# Fitting a nanobody to a proline-rich loop of a DUF4031 protein

A proline sat at the centre of this binding site on a DUF4031 domain-containing protein, the first of two in a row on a surface loop. Its rigid, nonpolar ring offered a surface against which a nanobody (VHH) could pack. Nothing here was measured: the complexes were predicted, and effects on binding were judged from computed assessments of their interfaces.

Target sequence: MTVYIDPPAWPGHGRMWSHLVSDASFDELHAFAARLGVPRRAFERDHYDIPEHRYADAVRAGAVEVGSREVVRLLRAAGLRRRKGRAQRRSS

Starting nanobody: QLQLVESGGGLVQAGGSMRLSCAASGTISGNLAGWHRQAPGKQRELVAKIWRGEIEYDDSVKGRFTISRDNTKNTVYLQMNSLKVEDTAVYYCAAFDTRYTHQWYWGQGTQVTVSS

In silico complex, binder last:
């Protein structure tokens, strides 16, 4: 159960942003973001947008630093796994 | 304080090539490093970045631009080939210190003008 973050390389709204993602579940991700004080409205489909000034806090809270290509791979894999896992759990 | 100084910009004909350099005043290895650009009347956009050996490009420059880094010289490069008029912009070198300061450092920018 791991939460990941990329360095804040994405420009927007006059600042730079990171993506906070989970390899396991949205529940894990939401719980992690709540501990950081990041509001639920920062959640965009499958990740949280983290402003550059909060990056260090996320890493201190246990987020693993990865490159942006790895974020994309993690989201793709987690999306496929979560969809399949949800279907399997409901059938059992 | 990390200082970044770009060089290598100028005027070039469409289809031509140009290499930008970014000299850092200190160790840049381990930091996120990249090139951004801002065309007249447009927002600044990420062109290329490198972090821990992982490289990413904006789709508009893939196959034409190559970012590289020489850690012994604390220098980041952008090789630009097959240049288009649409590549005309001010190009900024940037670095984010992921380890200590957690701050962005920006160069002053270098103008690249691609003429038809």

With each chain numbered sequentially, that proline was target P7, followed by P8, A9 and W10. Nearby lay a helical patch bearing target E52, Y55 and A56, and a second loop, E65 to G67, leading into a helix at S68. Every mutation was made in the nanobody. Each variant was built from and compared with the working design, meaning the best design up to that point.

## Around P7 and along the CDR2 edge

The first variant combined N31Y, L32F and T98V. In CDR1, N31 had no steady contact and L32 lay against target P7 and A9, while T98 in CDR3 also touched P7. Predicted affinity was lower, and the starting design was kept. The complex could not be modelled reliably. A rigid phenyl ring may have crowded the loop, but the effects of the three mutations could not be separated.

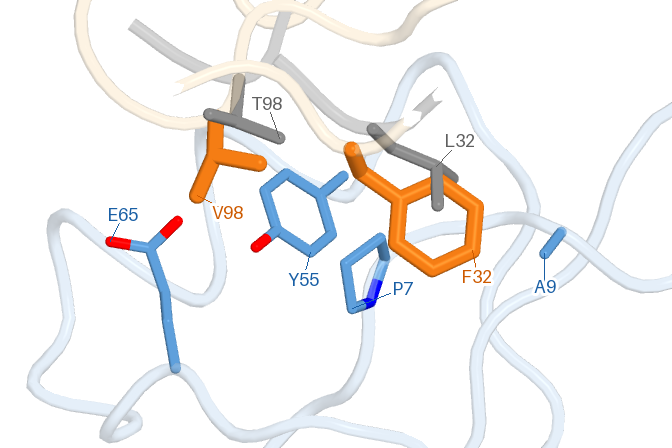
L32F and T98V near target P7 and A9, with old side chains in gray, new ones in orange and target residues in blue. Throughout, dashed lines are the polar contacts of just the one model drawn; some don't hold up in repeat predictions, and the text doesn't count them.

E54H replaced a CDR2 glutamate that rested on target G67. This variant was a poorer predicted binder and was dropped. Histidine still touched G67, although binder H102 lost its contact with target Y55. Since target R69 and R73 lay nearby, the negative charge of glutamate may have suited this edge better.

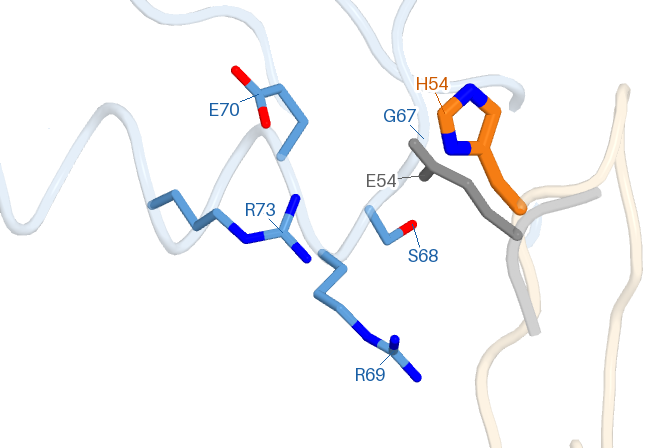
E54H beside target G67, R69 and R73.

L32N made the leucine against target P7 and A9 polar, and W104Y altered a CDR3 tryptophan that hydrogen-bonded to the backbone of target P8 and packed against P8, M16 and E52. Together they gave far lower predicted affinity, and the pair was discarded. No dependable binding arrangement emerged. An amide is costly to bury against nonpolar groups, which made N32 a plausible cause, though an unproven one.

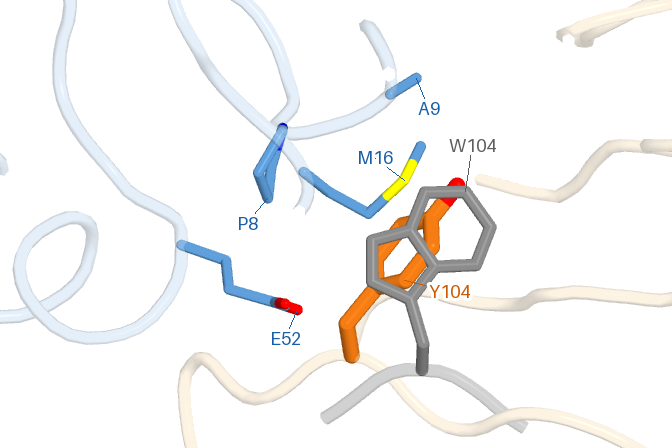
W104Y among target P8, M16 and E52.

The next variant carried L32S, E54L and E56T. L32 covered target P7 and A9, E54 met G67, and E56 only grazed W10, S68 and R69. It proved a much poorer predicted binder and was set aside. Its placement on the target was uncertain. Serine would cover less of the loop, and two negative charges were removed near target R69, so either change could have contributed.

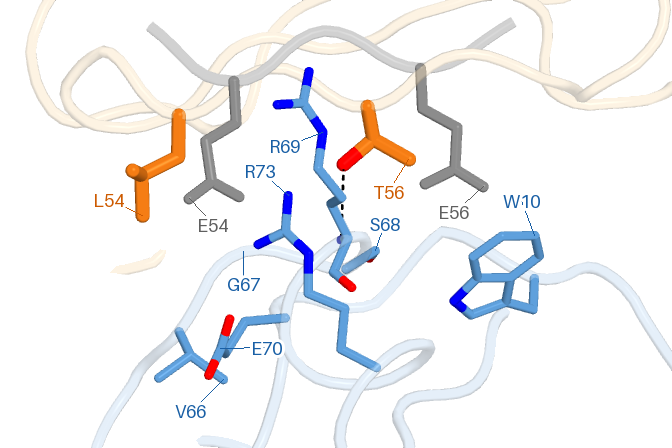
E54L and E56T near target W10, G67, S68 and R69.

## CDR3, the Y55 helix and the neighbouring loops

A33V, T98L and H102Y were introduced together. A33 had no regular partner, T98 touched target P7, and H102 lay against target Y55 and A56. Predicted affinity was higher, and this became the working design. V33 made no steady contact, L98 reached Y55 as well as P7, and Y102 kept the partners of the histidine. Fuller coverage of the helix was a possible reason, but this variant alone could not show which mutation helped.

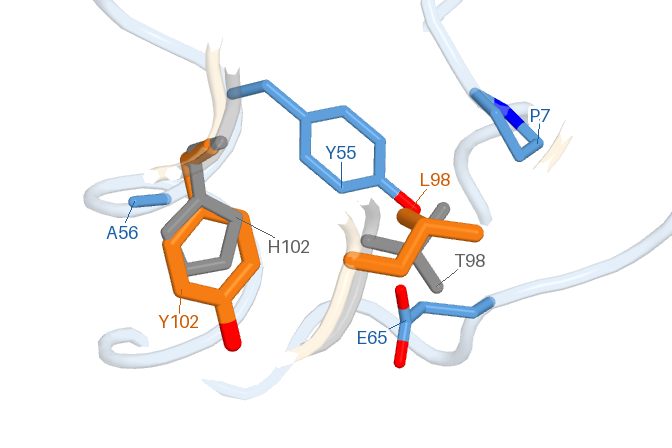
T98L and H102Y with target P7, Y55 and A56.

L98W enlarged the new leucine, which lay against target P7 and Y55. The result was a far poorer predicted binder, so leucine stayed. The prediction gave no trustworthy complex, perhaps because the space between loop and helix could not hold a bulky indole ring.

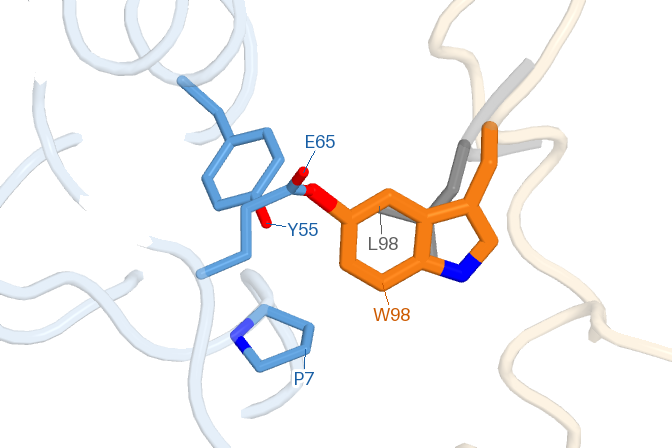
L98W near target P7, Y55 and E65.

W51M and F96E changed two aromatic residues. W51 in CDR2 spanned target P7 and the stretch from E65 to G67, while F96 in CDR3 bridged target P8 and Y55. Predicted affinity was much lower, and neither mutation was kept. The nanobody had no well-defined position. Flexible methionine lacks a broad flat face, and glutamate would bring a charge between two rings, so both were plausible causes.

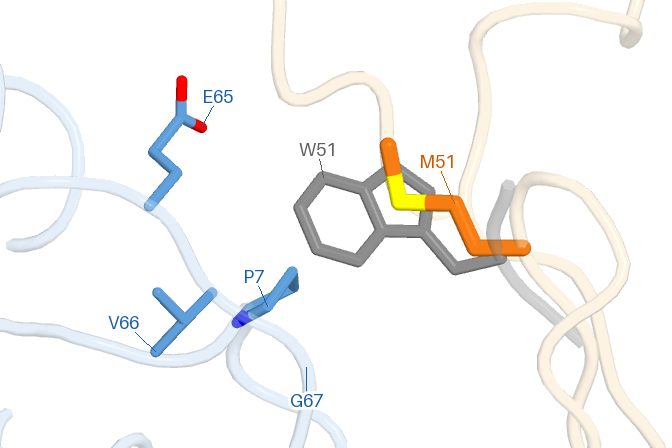
W51M overlaid on the earlier design's pose, with target P7, E65, V66 and G67.

Y102H restored histidine where tyrosine lay on target Y55 and A56. With this single reversal, predicted affinity was lower, and tyrosine was retained. Histidine touched the same residues, so the difference probably lay in how well the larger, less polar ring covered them. This comparison isolated H102Y as a useful part of the earlier triple mutation.

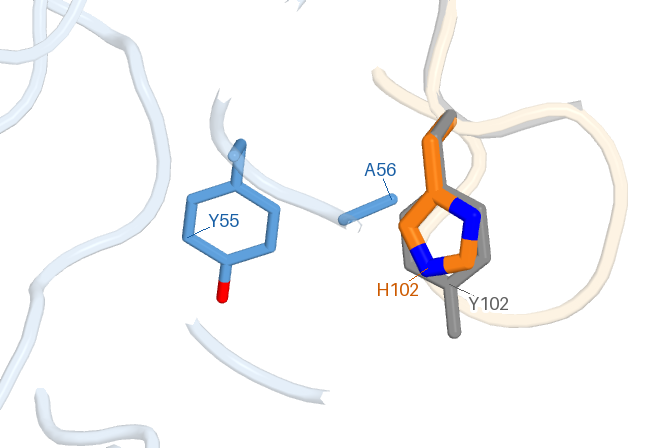
Y102H against target Y55 and A56.

Y102R put a long, positively charged side chain at the same site on target Y55 and A56. It too made a poorer predicted binder and was not adopted. Arginine kept both contacts and added a salt bridge to target E65. Exposed ion pairs compete with water and often yield little, and this one apparently did not make up for the tyrosine ring.

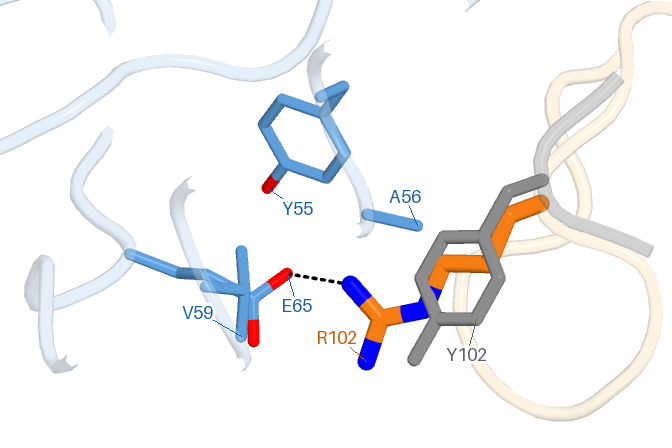
Y102R with target Y55, A56 and E65.

E56Q altered the glutamate that brushed target W10, S68 and R69, while W104A cut back the tryptophan that hydrogen-bonded to P8 and lay against P8 and M16. Predicted affinity was far lower, leaving the working design unchanged. No reliable structure was obtained. Alanine could replace neither the ring nor its hydrogen-bond donor, making it the likelier cause, although E56Q was not tested alone.

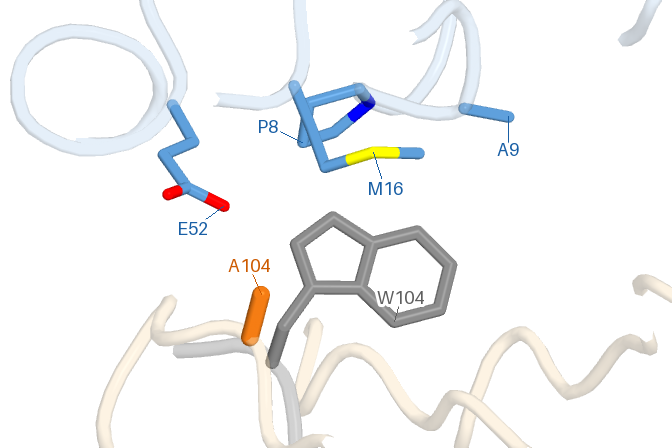
W104A near target P8, M16 and E52.

Another variant joined R52S, F96R and Y102T. R52 had only a glancing contact with target E65, F96 sat against P8 and Y55, and Y102 covered Y55 and A56. This was a much poorer predicted binder and went no further. Its contacts could not be assigned with confidence. Both aromatic partners of target Y55 had been exchanged for polar residues, which probably undermined packing on the helix.

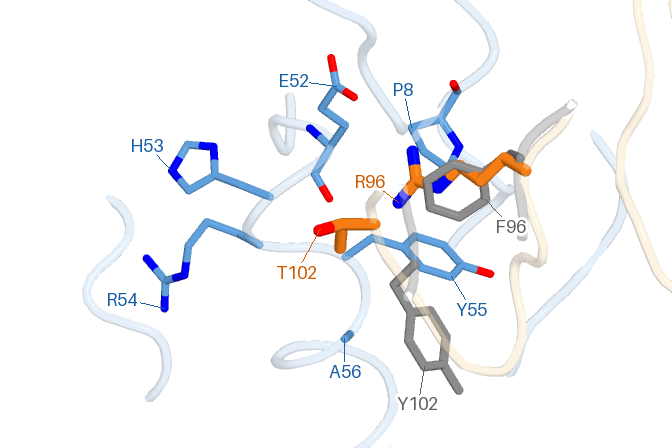
F96R and Y102T overlaid on the earlier design's pose, with target P8, Y55 and A56.

## The P8 backbone and M16

N31Y and W104Y, previously tried in separate combinations, were now paired. N31 had no steady partner, and W104 hydrogen-bonded to the backbone of target P8 while packing against P8 and M16. The variant was a better predicted binder and became the working design. Y104 preserved those interactions, Y31 made no lasting contact, and framework residue H36 gained a contact with target P11. The smaller ring may have let the loop settle closer while still supplying a donor, although a contribution from Y31 could not be excluded. The earlier losses with these mutations now pointed toward their companions, which in both cases included a replacement of L32.

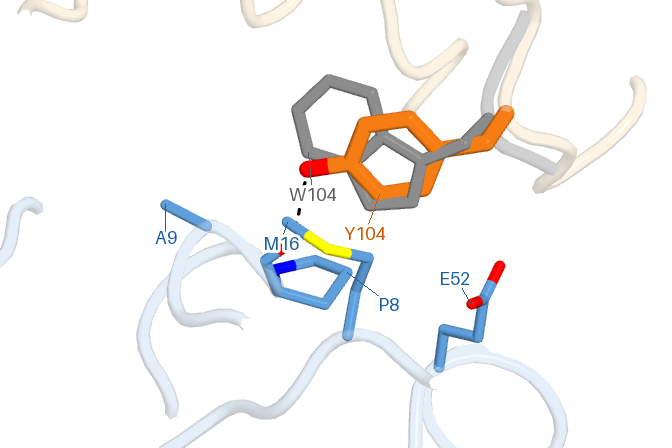
W104Y beside target P8, A9 and M16.

S29G changed a CDR1 serine with no regular target contact, and Y104W returned tryptophan to the tyrosine's place against target P8 and M16. Predicted affinity was lower, so S29 and Y104 remained. Tryptophan made the backbone hydrogen bond and even added target A9 to its packing partners, so the contacts did not explain the loss. The result fitted a preference for tyrosine, but glycine might also have loosened CDR1.

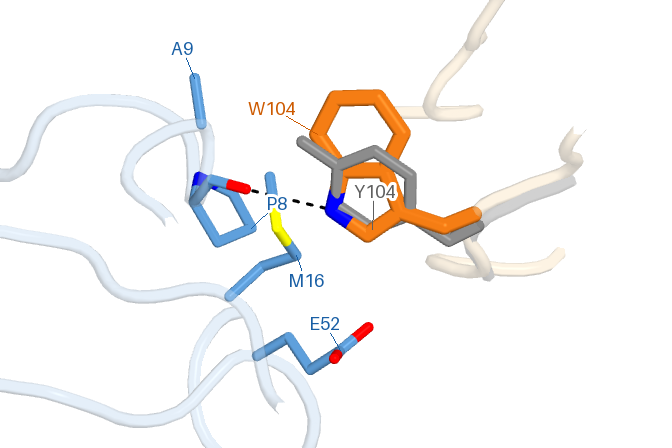
Y104W beside target P8, A9 and M16.

## Both sides of the proline loop

W51G removed the side chain that stretched across target P7, E65, V66 and G67. Predicted affinity was far lower, and tryptophan was kept. Glycine made no steady contact, and although binder R52 now packed against target E65, binder H36 lost its contact with target M16. The broad indole ring probably mattered because it lay across both target loops at once, an interpretation that also fitted the variant containing W51M.

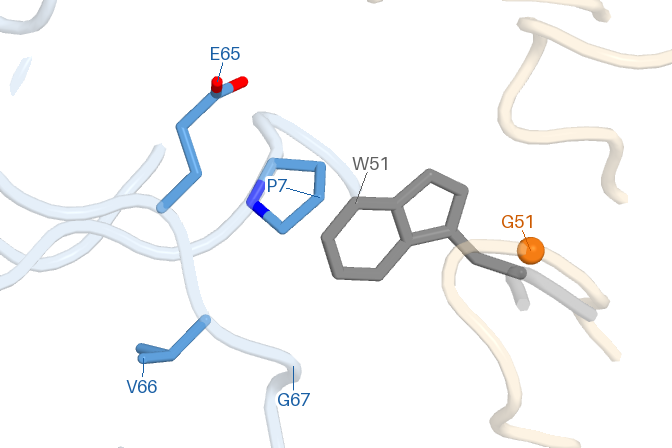
W51G with target P7, E65, V66 and G67.

E56Y was combined with Y104L. In the working design, E56 rested on target W10, and Y104 held its hydrogen bond to P8 and its packing against P8 and M16. The pair produced a far poorer predicted binder and was rejected. The model gave no convincing placement. Leucine has no side-chain donor for the P8 backbone, though added bulk at position 56 could also have interfered.

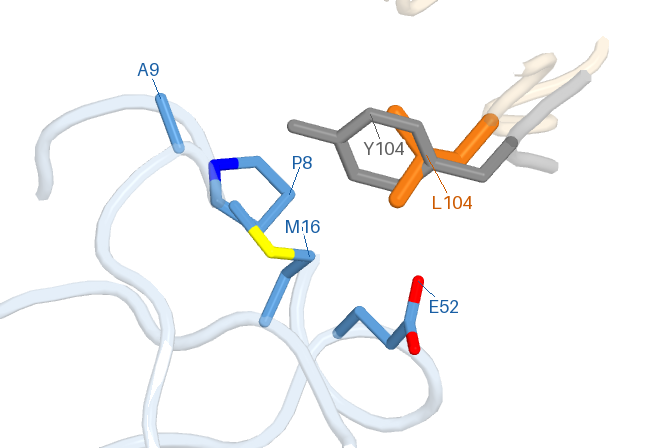
Y104L near target P8, M16 and E52.

Y104L, at the same P8 and M16 site, was then paired with K49T. K49 in CDR2 lay along target A9 and W10 and hydrogen-bonded to S68. Again predicted affinity was much lower, and the working design stood. The binding geometry was unresolved. Threonine was probably too short to span the lysine's partners, so each mutation may have removed a hydrogen bond.

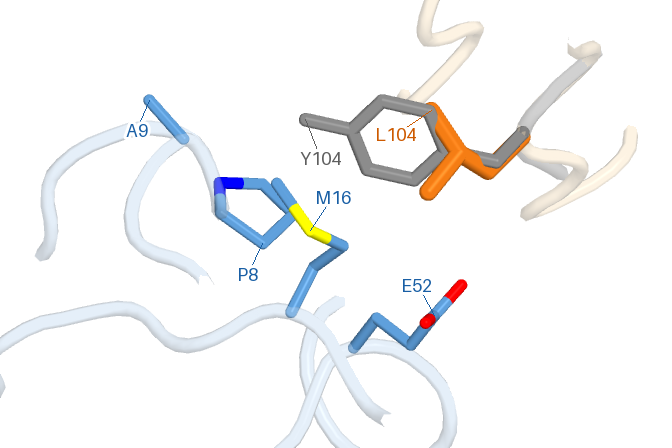
Y104L overlaid on the earlier design's pose, with target P8, M16 and E52.

L32I exchanged the leucine on target P7 and A9 for its isomer. This made a far poorer predicted binder, and leucine was retained. Isoleucine touched P7 but no longer A9, and binder I55 lost its backbone hydrogen bond to target R69. Because size and hydrophobicity hardly changed, shape was the likely cause: isoleucine branches nearer the backbone and may have shifted how the nanobody sat. A close fit would also be consistent with the losses in variants carrying phenylalanine, asparagine or serine here.

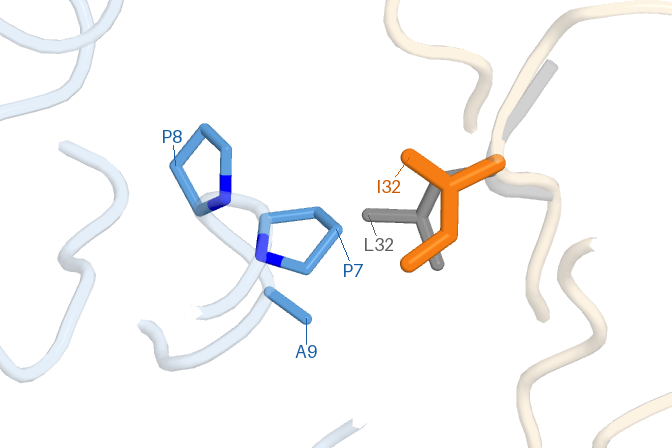
L32I against target P7, P8 and A9.

L98T returned the starting threonine to the position where leucine touched target P7 and Y55. Predicted affinity was higher, and the variant became the working design. Threonine touched only P7, so the contacts alone did not account for the gain. A small polar residue may have fitted with less strain, in keeping with the large loss for tryptophan. T98L had therefore probably been a passenger in the earlier triple mutation.

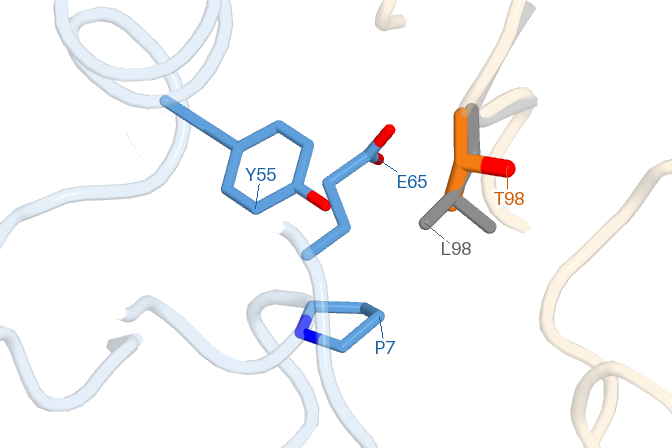
L98T near target P7, Y55 and E65.

F96H, T98V and Y104L changed CDR3 together. F96 lay on target P8 and Y55, T98 touched P7, and Y104 hydrogen-bonded to P8 while packing against P8, M16 and E52. Predicted affinity was far lower, and the mutations were not kept. No credible complex was available to inspect. Weaker packing around P8 and loss of the hydrogen bond were likely reasons. Every variant containing Y104L fared badly, although none tested it alone.

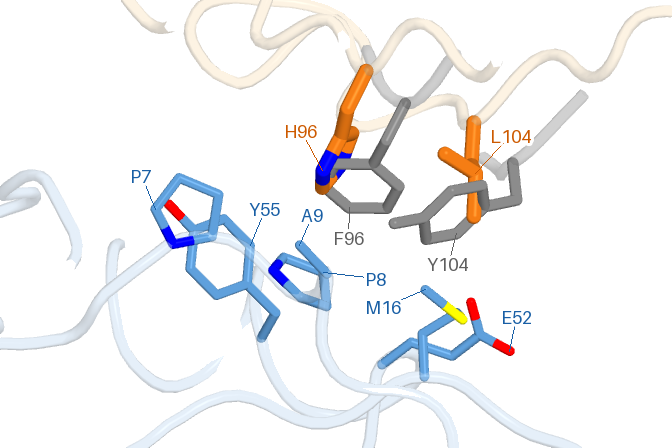
Y104L and F96H with target P8, M16, E52 and Y55.

## The interface as a whole

The best design was the one produced by L98T. It differed from the start by N31Y, A33V, H102Y and W104Y, and it was a far better predicted binder with a confidently modelled interface.

Final nanobody: QLQLVESGGGLVQAGGSMRLSCAASGTISGYLVGWHRQAPGKQRELVAKIWRGEIEYDDSVKGRFTISRDNTKNTVYLQMNSLKVEDTAVYYCAAFDTRYTYQYYWGQGTQVTVSS

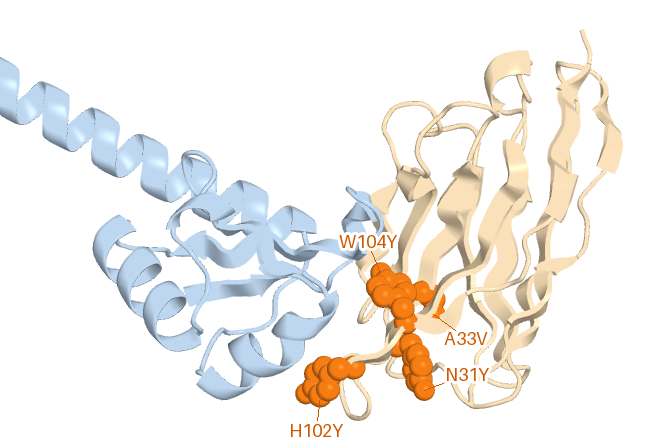
The final complex, with the target in pale blue, the nanobody in pale orange and side chains that differ from the start as orange spheres.

The predictions favored a binder that enclosed target P7 and P8 with closely fitted side chains. Single mutations supported leucine at 32 against P7 and A9, tryptophan at 51 across both loops, a small threonine at 98 beside P7, and tyrosine at 102 on Y55 and A56. Combined mutations suggested, less directly, phenylalanine at 96 and an aromatic hydrogen-bond donor at 104, preferably tyrosine, for the P8 backbone. No separate benefit was established for Y31 or V33.

Around this core, the favored design had a polar CDR2 edge: K49 hydrogen-bonded to target S68, R52 formed a salt bridge with target E65, and E54 and the backbone of I55 hydrogen-bonded to target R69. Framework residues H36, L46 and W106 together covered target W10, P11 and M16.

The predictions disfavored reshaping L32, stripping the aromatic residues from the core, adding bulk at 98, and placing histidine at 54 or 102. They also gave no automatic reward for an extra contact, since both the salt bridge from R102 and the longer reach of L98 came with lower predicted affinity.